# A helical minibinder against an archaeal RNA-binding protein

## The starting design

The target was an RNA-binding protein from Euryarchaeota, possibly a single domain of it, and the binder was a 63-residue miniprotein.

Target sequence: MHIRSRHHIRSNNVKKILKELEKIFGTSDIDAKFKGKRFELLKTGPYDIILVDGEPLLFMPDGEPFLTVKGALSIKPERRVVVVDAGATRFVVNGADVMRPGIVQADPDIEAGNLVIVVEELHKKALAIGRALVPGDDMMGRSGKVVKSVHYVGDALWKII

Starting binder: MREEIKRLIDEMWESDDDEELFEEVKKRYEKIAEKVKNDPELKKLAEEMENAIYRGRIIHKYR

Backbone model:
Amino acid sequence: MHIRSRHHIRSNNVKKILKELEKIFGTSDIDAKFKGKRFELLKTGPYDIILVDGEPLLFMPDGEPFLTVKGALSIKPERRVVVVDAGATRFVVNGADVMRPGIVQADPDIEAGNLVIVVEELHKKALAIGRALVPGDDMMGRSGKVVKSVHYVGDALWKII
Amino acid sequence: MREEIKRLIDEMWESDDDEELFEEVKKRYEKIAEKVKNDPELKKLAEEMENAIYRGRIIHKYR
Repeated sequence: MHIRSRHHIRSNNVKKILKELEKIFGTSDIDAKFKGKRFELLKTGPYDIILVDGEPLLFMPDGEPFLTVKGALSIKPERRVVVVDAGATRFVVNGADVMRPGIVQADPDIEAGNLVIVVEELHKKALAIGRALVPGDDMMGRSGKVVKSVHYVGDALWKII
Repeated sequence: MREEIKRLIDEMWESDDDEELFEEVKKRYEKIAEKVKNDPELKKLAEEMENAIYRGRIIHKYR
């Protein structure tokens, strides 16, 4: 992954980004982690990455702000969560999409097209960020791909800094 | 043996911020890994431990 530029994000733009995240995750978690921090934008080919005090905690897939896996490990959000069984961990951290049989629980408020956080069932640790292909109440079952992998532990984003 | 492996799994998942703990827990599991992998009653726990180690290696390699 190639960094084209790195520059400070102005406070007006930070406010807009944080408001979008607050809509998803609630105000208290966002304030606790991000208020008063230094924000920098990394321009790359696939998506923009946002450094928070030098750490890549946010990114902009398709222009939409969301947590990275590092961000999700830090905040441990309860919304937009898809829980996979322990056996799925190795596949998800290799960038695999998530199939219905691998899911043990999913946030019912997820809509198709939403960004989601894939976590493992034992300790709820984030493994990947994905895009829901179906609503959260349709994610469990016998077959079918339901989450497309976007970013995962150990990928180019994880390694960026 | 079962309780020991469960404790190792928990410690592995708690080691993201502590590379020294990660390496210690990995070494402790490695001492018993052949017995655990060859025991049908422990097969599921062995898979859980090995998955946790796999992710842990990625976490600590690319910090």

Nothing was measured in a lab: every structure and every effect described here came from computer prediction. In the text, residues numbered up to 63 are the binder's, and those from 70 upward are the target's.

The binder rested on helices 1 and 3. From helix 1 and the following loop, Asp10, Trp13 and Asp16 met the target around His123 and Lys125. Helix 3 ran from Ala86, past Val93 and Asn94, to Val153 and Trp158, and the tail reached Lys159. Each mutant was compared with the parent, meaning the best design up to that point.

## The rim: Asn94, His123 and Lys159

In D10E+Y54H, Asp10 had hydrogen-bonded to His123, while Tyr54 had lain against Arg90, Val93 and Asn94, hydrogen-bonding to the last. The result was a predicted loss. The mutant had no reliable placement on the target, so its contacts could not be read. The longer acid or the smaller ring may have missed its partner.

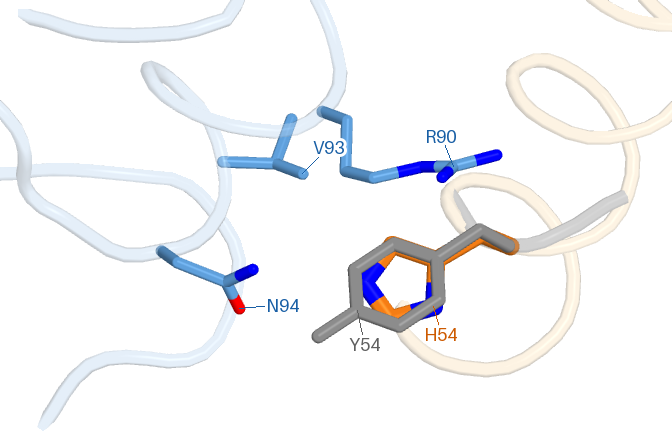
Y54H beside target Arg90, Val93 and Asn94, with the old side chain gray, the new one orange and target residues blue. Dashes in these pictures mark polar contacts in a single prediction; some don't hold up in repeat predictions, and the text doesn't count them.

Y54Q+Y62W+R63E changed the same tyrosine along with the tail, where Tyr62 touched Lys159 and made a backbone hydrogen bond to Trp158. Arg63 had no consistent partner. This mutant came out behind in the prediction, with its position uncertain. Two changes of shape and a charge reversal left no single cause identifiable.

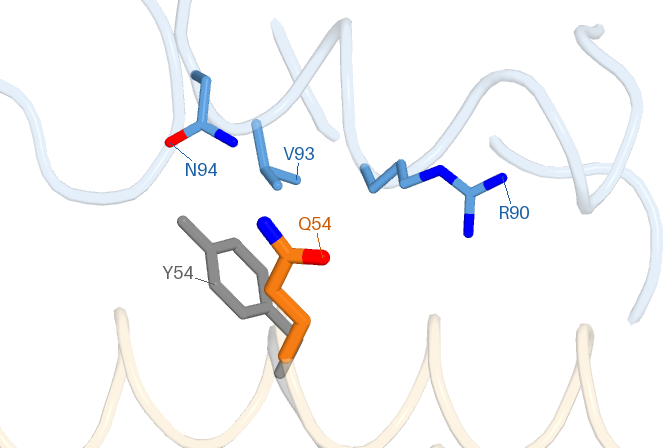
Y54Q with target Arg90, Val93 and Asn94.

W13H+N51T replaced Trp13, which lay against Thr89, Glu120, His123 and Lys125, and Asn51, which touched Thr89 and hydrogen-bonded to the Ala86 backbone. The predicted effect was negative, and no dependable complex emerged. Histidine covers less surface than tryptophan and threonine has less reach than asparagine, so both could have contributed.

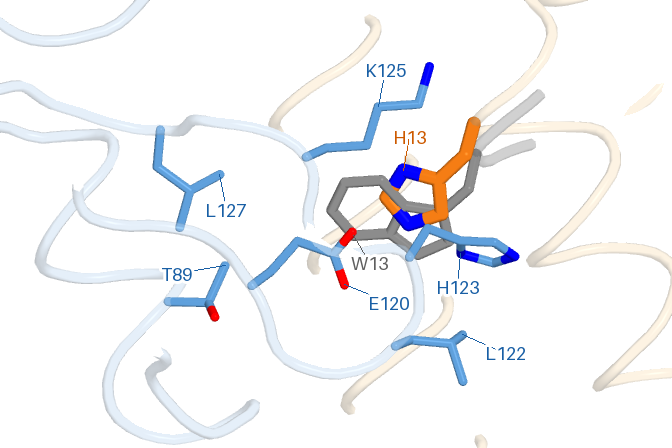
W13H among target Thr89, Glu120, Leu122, His123, Lys125 and Leu127.

D10Q+Y62H altered the partners of His123 and Lys159, and was predicted to impair binding. The binding mode was unresolved. Removing the acid beside His123, or shrinking the ring against the long Lys159 side chain, might explain it.

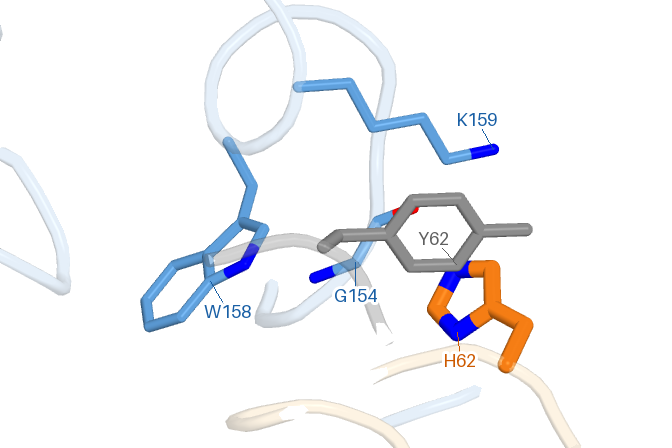
Y62H laid onto the parent's pose, near target Gly154, Trp158 and Lys159.

## Helix 3 and the surface around Leu127 and Val153

D39N+R55F combined a loop residue lacking stable target contacts with Arg55 of helix 3, which only grazed Leu73, Val93, Lys125, Ala126 and Leu127. It produced a large predicted gain and became the parent. Phe55 settled against Leu73, Lys125, Leu127 and Val153, while Asn39 still had no regular partner. Glu14 gained contact with His123, Glu47 with Ala86 and Ile58 with Trp158, although Tyr54 stopped packing on Arg90 and Asn94. Burying a charge on such a greasy patch is costly, so the nonpolar ring was the likelier cause, though it was not tested alone.

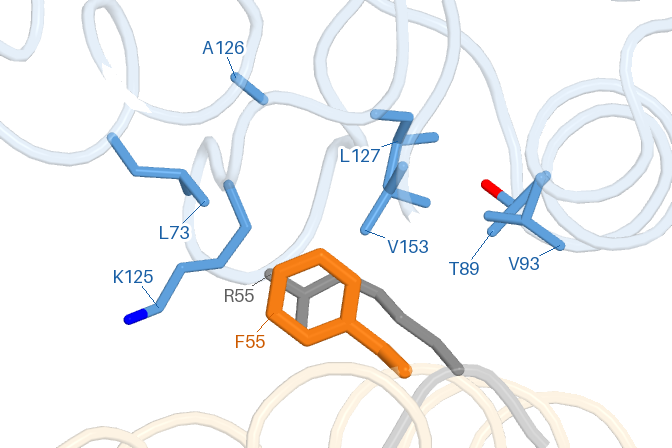
R55F with target Leu73, Thr89, Val93, Lys125, Ala126, Leu127 and Val153.

In the new parent, Tyr54 touched Val93 and hydrogen-bonded to Asn94, Ile58 sat on Val153 and Trp158, and Tyr62 leaned on Lys159. Y54F+I58V+Y62L trimmed all three and came out far behind in the prediction. Phe54 kept Val93 but had no hydroxyl for Asn94, Val58 kept both neighbors, and Leu62 had no lasting contact. Phe55 also lost Val153, and Trp13 lost a backbone hydrogen bond to Lys125. Several small losses probably added up.

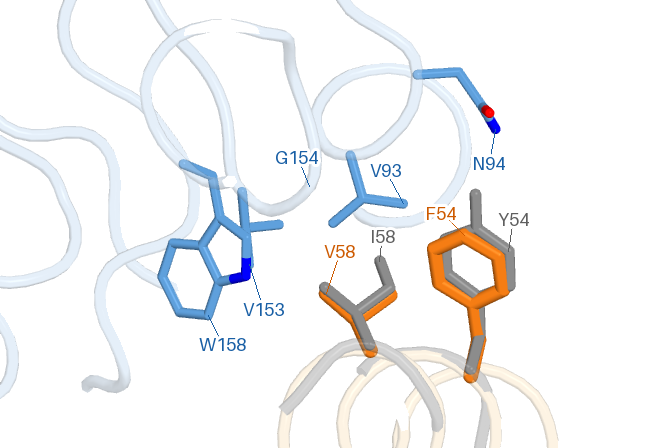
I58V and Y54F near target Val93, Asn94, Val153 and Trp158.

E47Q+I58L+R63H involved Glu47, which touched Ala86 and formed a salt bridge with Arg90; Ile58, on Val153 and Trp158; and Arg63, which brushed Lys70. The predicted loss was large, and the binder could not be placed with confidence. Glutamine cannot form a salt bridge, and leucine's different branching may have fitted less well.

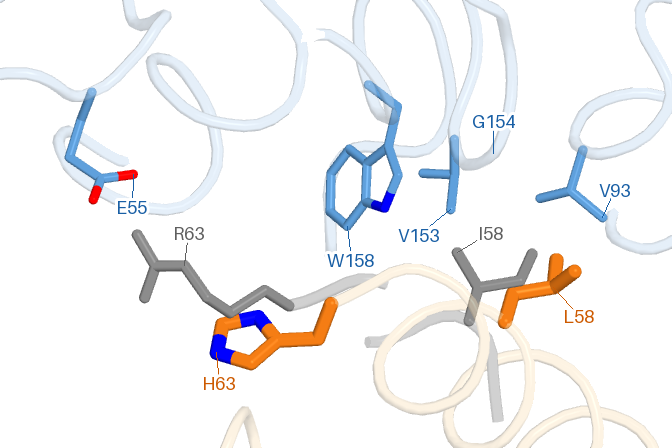
I58L and R63H with the target's Glu55, Val93, Val153 and Trp158.

W13N+Y62D+R63E changed the tryptophan on Glu120, His123 and Lys125, the tyrosine on Lys159 and the arginine near Lys70. Its predicted effect was strongly negative, with no trustworthy pose. Small polar side chains probably could not replace the broad surfaces of the two aromatic residues.

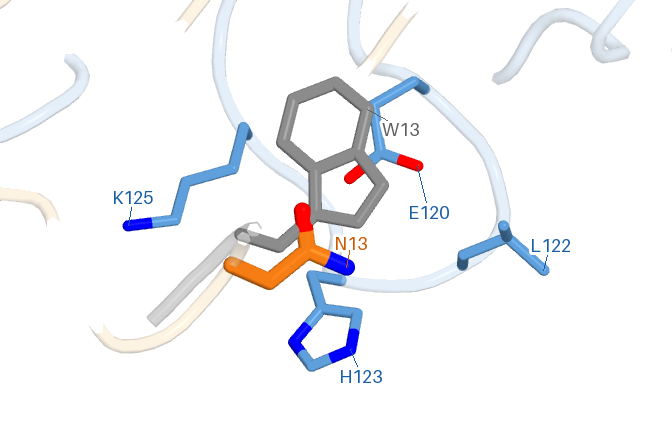
W13N laid onto the parent's pose, beside target Glu120, Leu122, His123 and Lys125.

## Around Ala86 and Leu122

I9V+E48Q changed two neighbors of Leu122: Ile9 skimmed it and Glu48 rested against it. The pair was predicted to impair binding severely, and the complex was left uncertain. Both substitutions were conservative, and the contacts did not explain so large an effect.

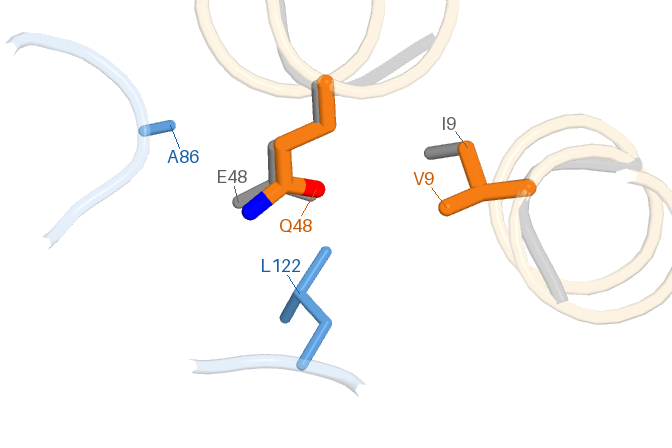
E48Q and I9V laid onto the parent's pose, near target Ala86 and Leu122.

N51V+F55T replaced the asparagine bonded to the Ala86 backbone and the ring on Leu73, Lys125, Leu127 and Val153. A large predicted loss followed. Val51 touched Thr89 and Arg90, but its side chain could not hydrogen-bond, and Thr55 reached only Val153. Trp13 picked up Thr89 and Leu127, while Glu47 and Glu48 lost Ala86 and Leu122. The rearrangement apparently could not make up for the missing bond and the underfilled patch.

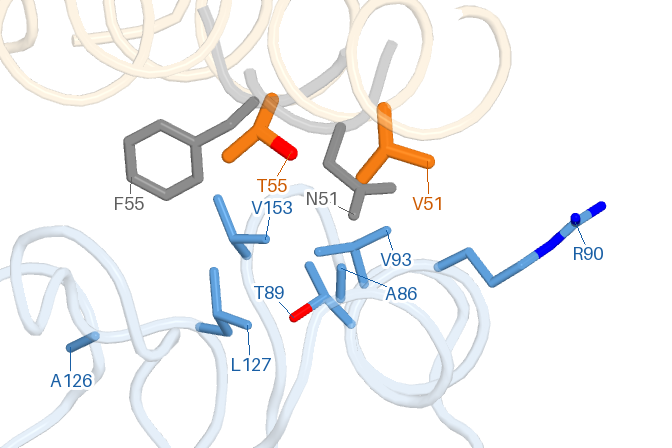
F55T and N51V with target Ala86, Thr89, Arg90, Val93, Leu127 and Val153.

D10A+D16N removed two acids: Asp10, hydrogen-bonded to His123, and Asp16, salt-bridged to Lys125. The mutant finished well behind in the prediction and had no settled position. This suggested that the target loop favored negative charge opposite it, without showing which acid mattered more.

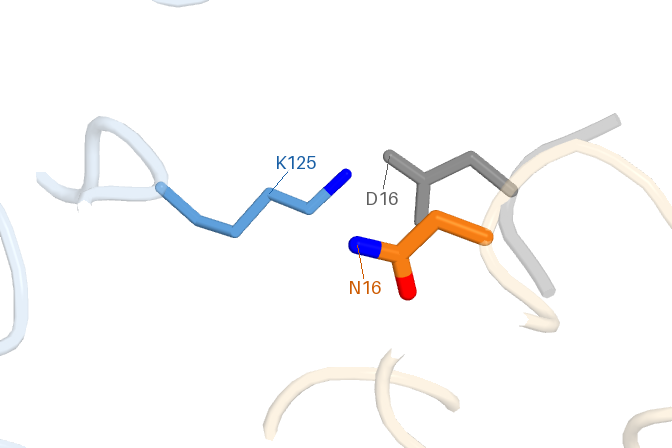
D16N beside target Lys125.

E14N+N51Y+I59L changed Glu14 on His123, Asn51 on Ala86 and Thr89, and Ile59 on Trp158. The predicted effect was sharply negative, and the pose was unreliable. Tyrosine may have been too bulky to take over asparagine's close backbone contact, although the other two mutations could have shared the blame.

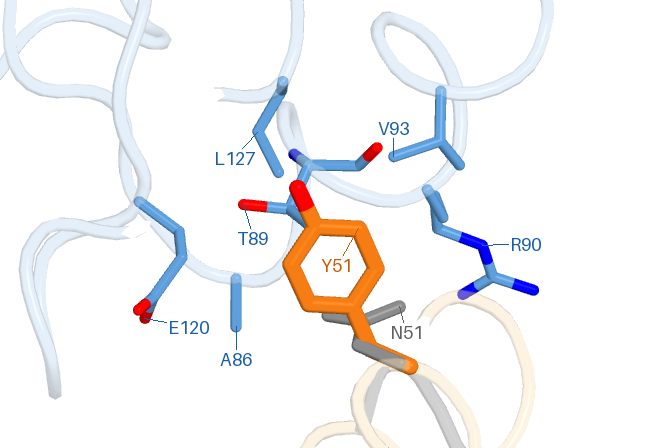
N51Y laid onto the parent's pose, among target Ala86, Thr89, Arg90, Val93, Glu120 and Leu127.

I9Y+N51W put large rings in place of Ile9, at the edge of Leu122, and Asn51, against Ala86 and Thr89. It was predicted to impair binding greatly, with no clear docking arrangement. Smaller and larger replacements for Asn51 had now all appeared in losing mutants, hinting that both its length and its amide mattered.

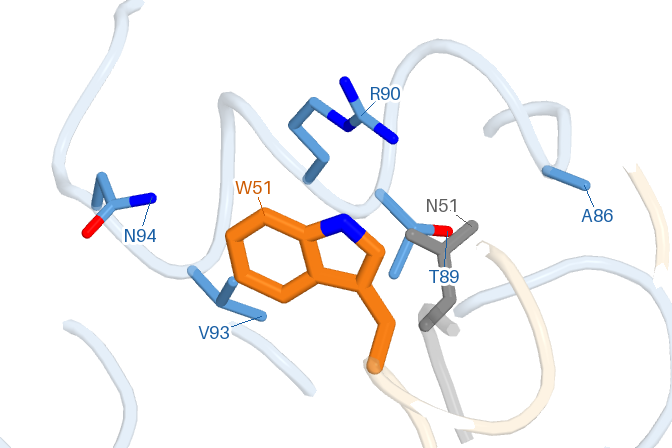
N51W near target Ala86, Thr89, Arg90, Val93 and Asn94.

E48Q+I59V neutralized the glutamate on Leu122 and shortened the isoleucine on Trp158. It came out ahead in the prediction and was carried forward as the parent. Gln48 and Val59 kept the same partners, and Ile58 lost Trp158, so the contacts offered no clear explanation. E48Q had now appeared in both a loss and a gain, a warning against judging one mutation from a combination.

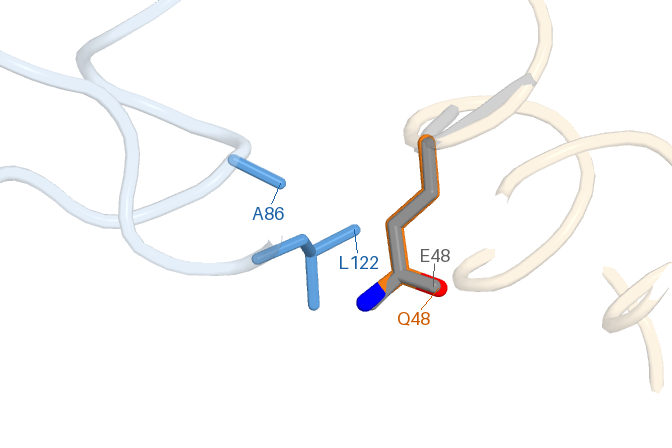
E48Q with target Ala86 and Leu122.

## Helices 1 and 3 and their connecting segments

E14Y+R63Q replaced Glu14, which lay against His123 and hydrogen-bonded to it, and Arg63, which lightly touched Lys70. This was a predicted loss. Tyr14 and Gln63 reproduced those contacts, leaving the cause unclear, though one possibility was the removal of a negative charge near Lys125.

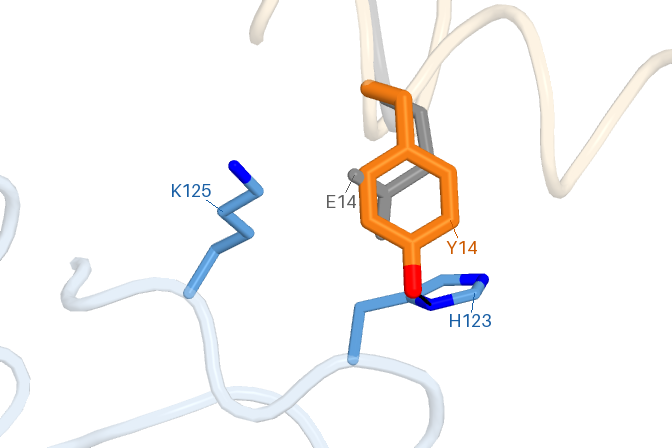
E14Y beside target His123 and Lys125.

E14D+F55Y shortened the same glutamate and added a hydroxyl to the ring on Leu73, Lys125, Leu127 and Val153. The predicted effect was negative. Asp14 kept the hydrogen bond to His123 but no longer packed against it. Tyr55 gained a hydrogen bond to the Ala126 backbone but lost Leu73. The new bond apparently did not repay the lost packing and the cost of burying a polar group.

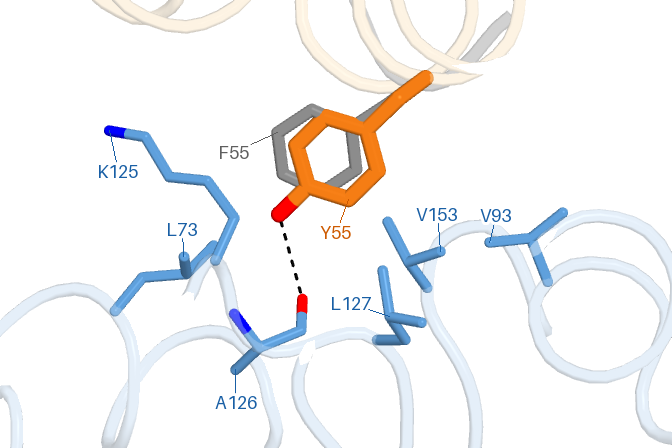
F55Y among target Leu73, Val93, Lys125, Ala126, Leu127 and Val153.

I5L+I9V+Y54K changed Ile5, which had no regular target partner; Ile9, which grazed Leu122; and Tyr54, which touched Val93 and hydrogen-bonded to Asn94. The mutant was predicted to improve binding and became the parent. Leu5 and Val9 behaved like their predecessors, Lys54 kept both of tyrosine's interactions, and Trp13 gained Leu127. Lysine offers a long hydrocarbon stem with a hydrogen-bond donor at its tip. Histidine and glutamine are shorter and phenylalanine has no donor, which may explain the pattern at position 54. However, the helix 1 mutations could also have contributed, even though I9V had earlier been part of a loss.

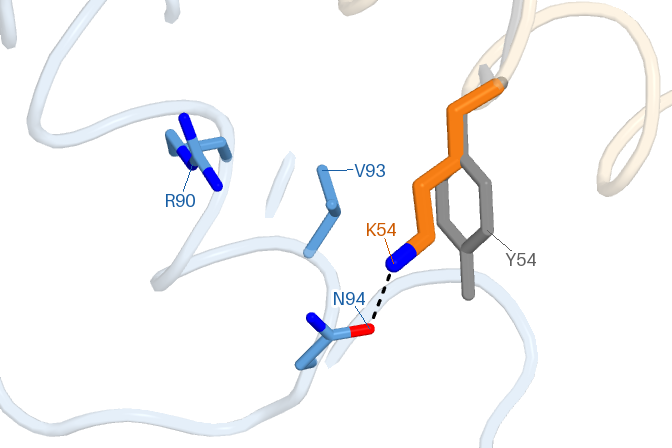
Y54K with target Arg90, Val93 and Asn94.

K35E+E41S changed Lys35 in helix 2 and Glu41 in the next loop, neither of which made sustained contact with the target. The mutant fell far behind in the prediction, and its placement became doubtful. Interface contacts could not account for this; the binder's own fold or charge balance may have been disturbed.

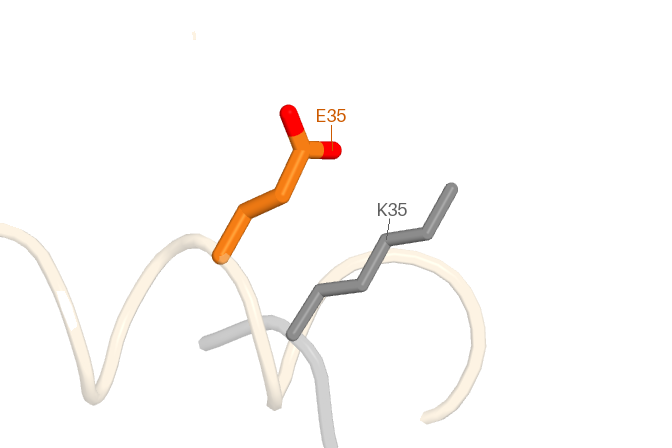
K35E, with no target residue close enough to be drawn.

## The complete interface

The best design carried I5L+I9V+D39N+E48Q+Y54K+R55F+I59V. It came out far ahead of the start in the prediction, with a confidently modelled interface.

Final binder: MREELKRLVDEMWESDDDEELFEEVKKRYEKIAEKVKNNPELKKLAEQMENAIKFGRIVHKYR

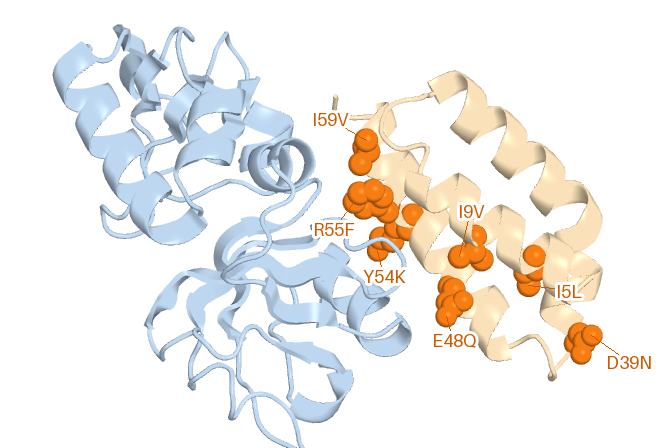
The whole final complex, with the target pale blue, the binder pale orange and side chains that differ from the start as orange spheres.

Because mutations always came in groups, the preferences at single positions remained inferences. The predictions favored two aromatic anchors: phenylalanine at 55, filling the patch of Leu73, Leu127, Val153 and the Lys125 stem, and tryptophan at 13, spread between Thr89 and the stretch from Glu120 to Leu127. Charged, small or hydroxyl-bearing residues at 55, and smaller polar ones at 13, belonged to poorer designs.

Around these anchors, the predictions favored acids at 10, 14 and 16 facing His123 and Lys125, asparagine at 51 for the Ala86 backbone, and a long hydrogen-bond donor at 54 reaching past Val93 to Asn94. Branched nonpolar residues suited 58 and 59, with isoleucine on Val153 and valine on Trp158, while tyrosine at 62 covered Trp158 and Lys159. Glu47 and Gln48 held the edge at Ala86 and Leu122.

The predictions argued against neutralizing the acids opposite His123 and Lys125, resizing Asn51, shrinking the anchors, or assuming that residues away from the interface could be changed freely.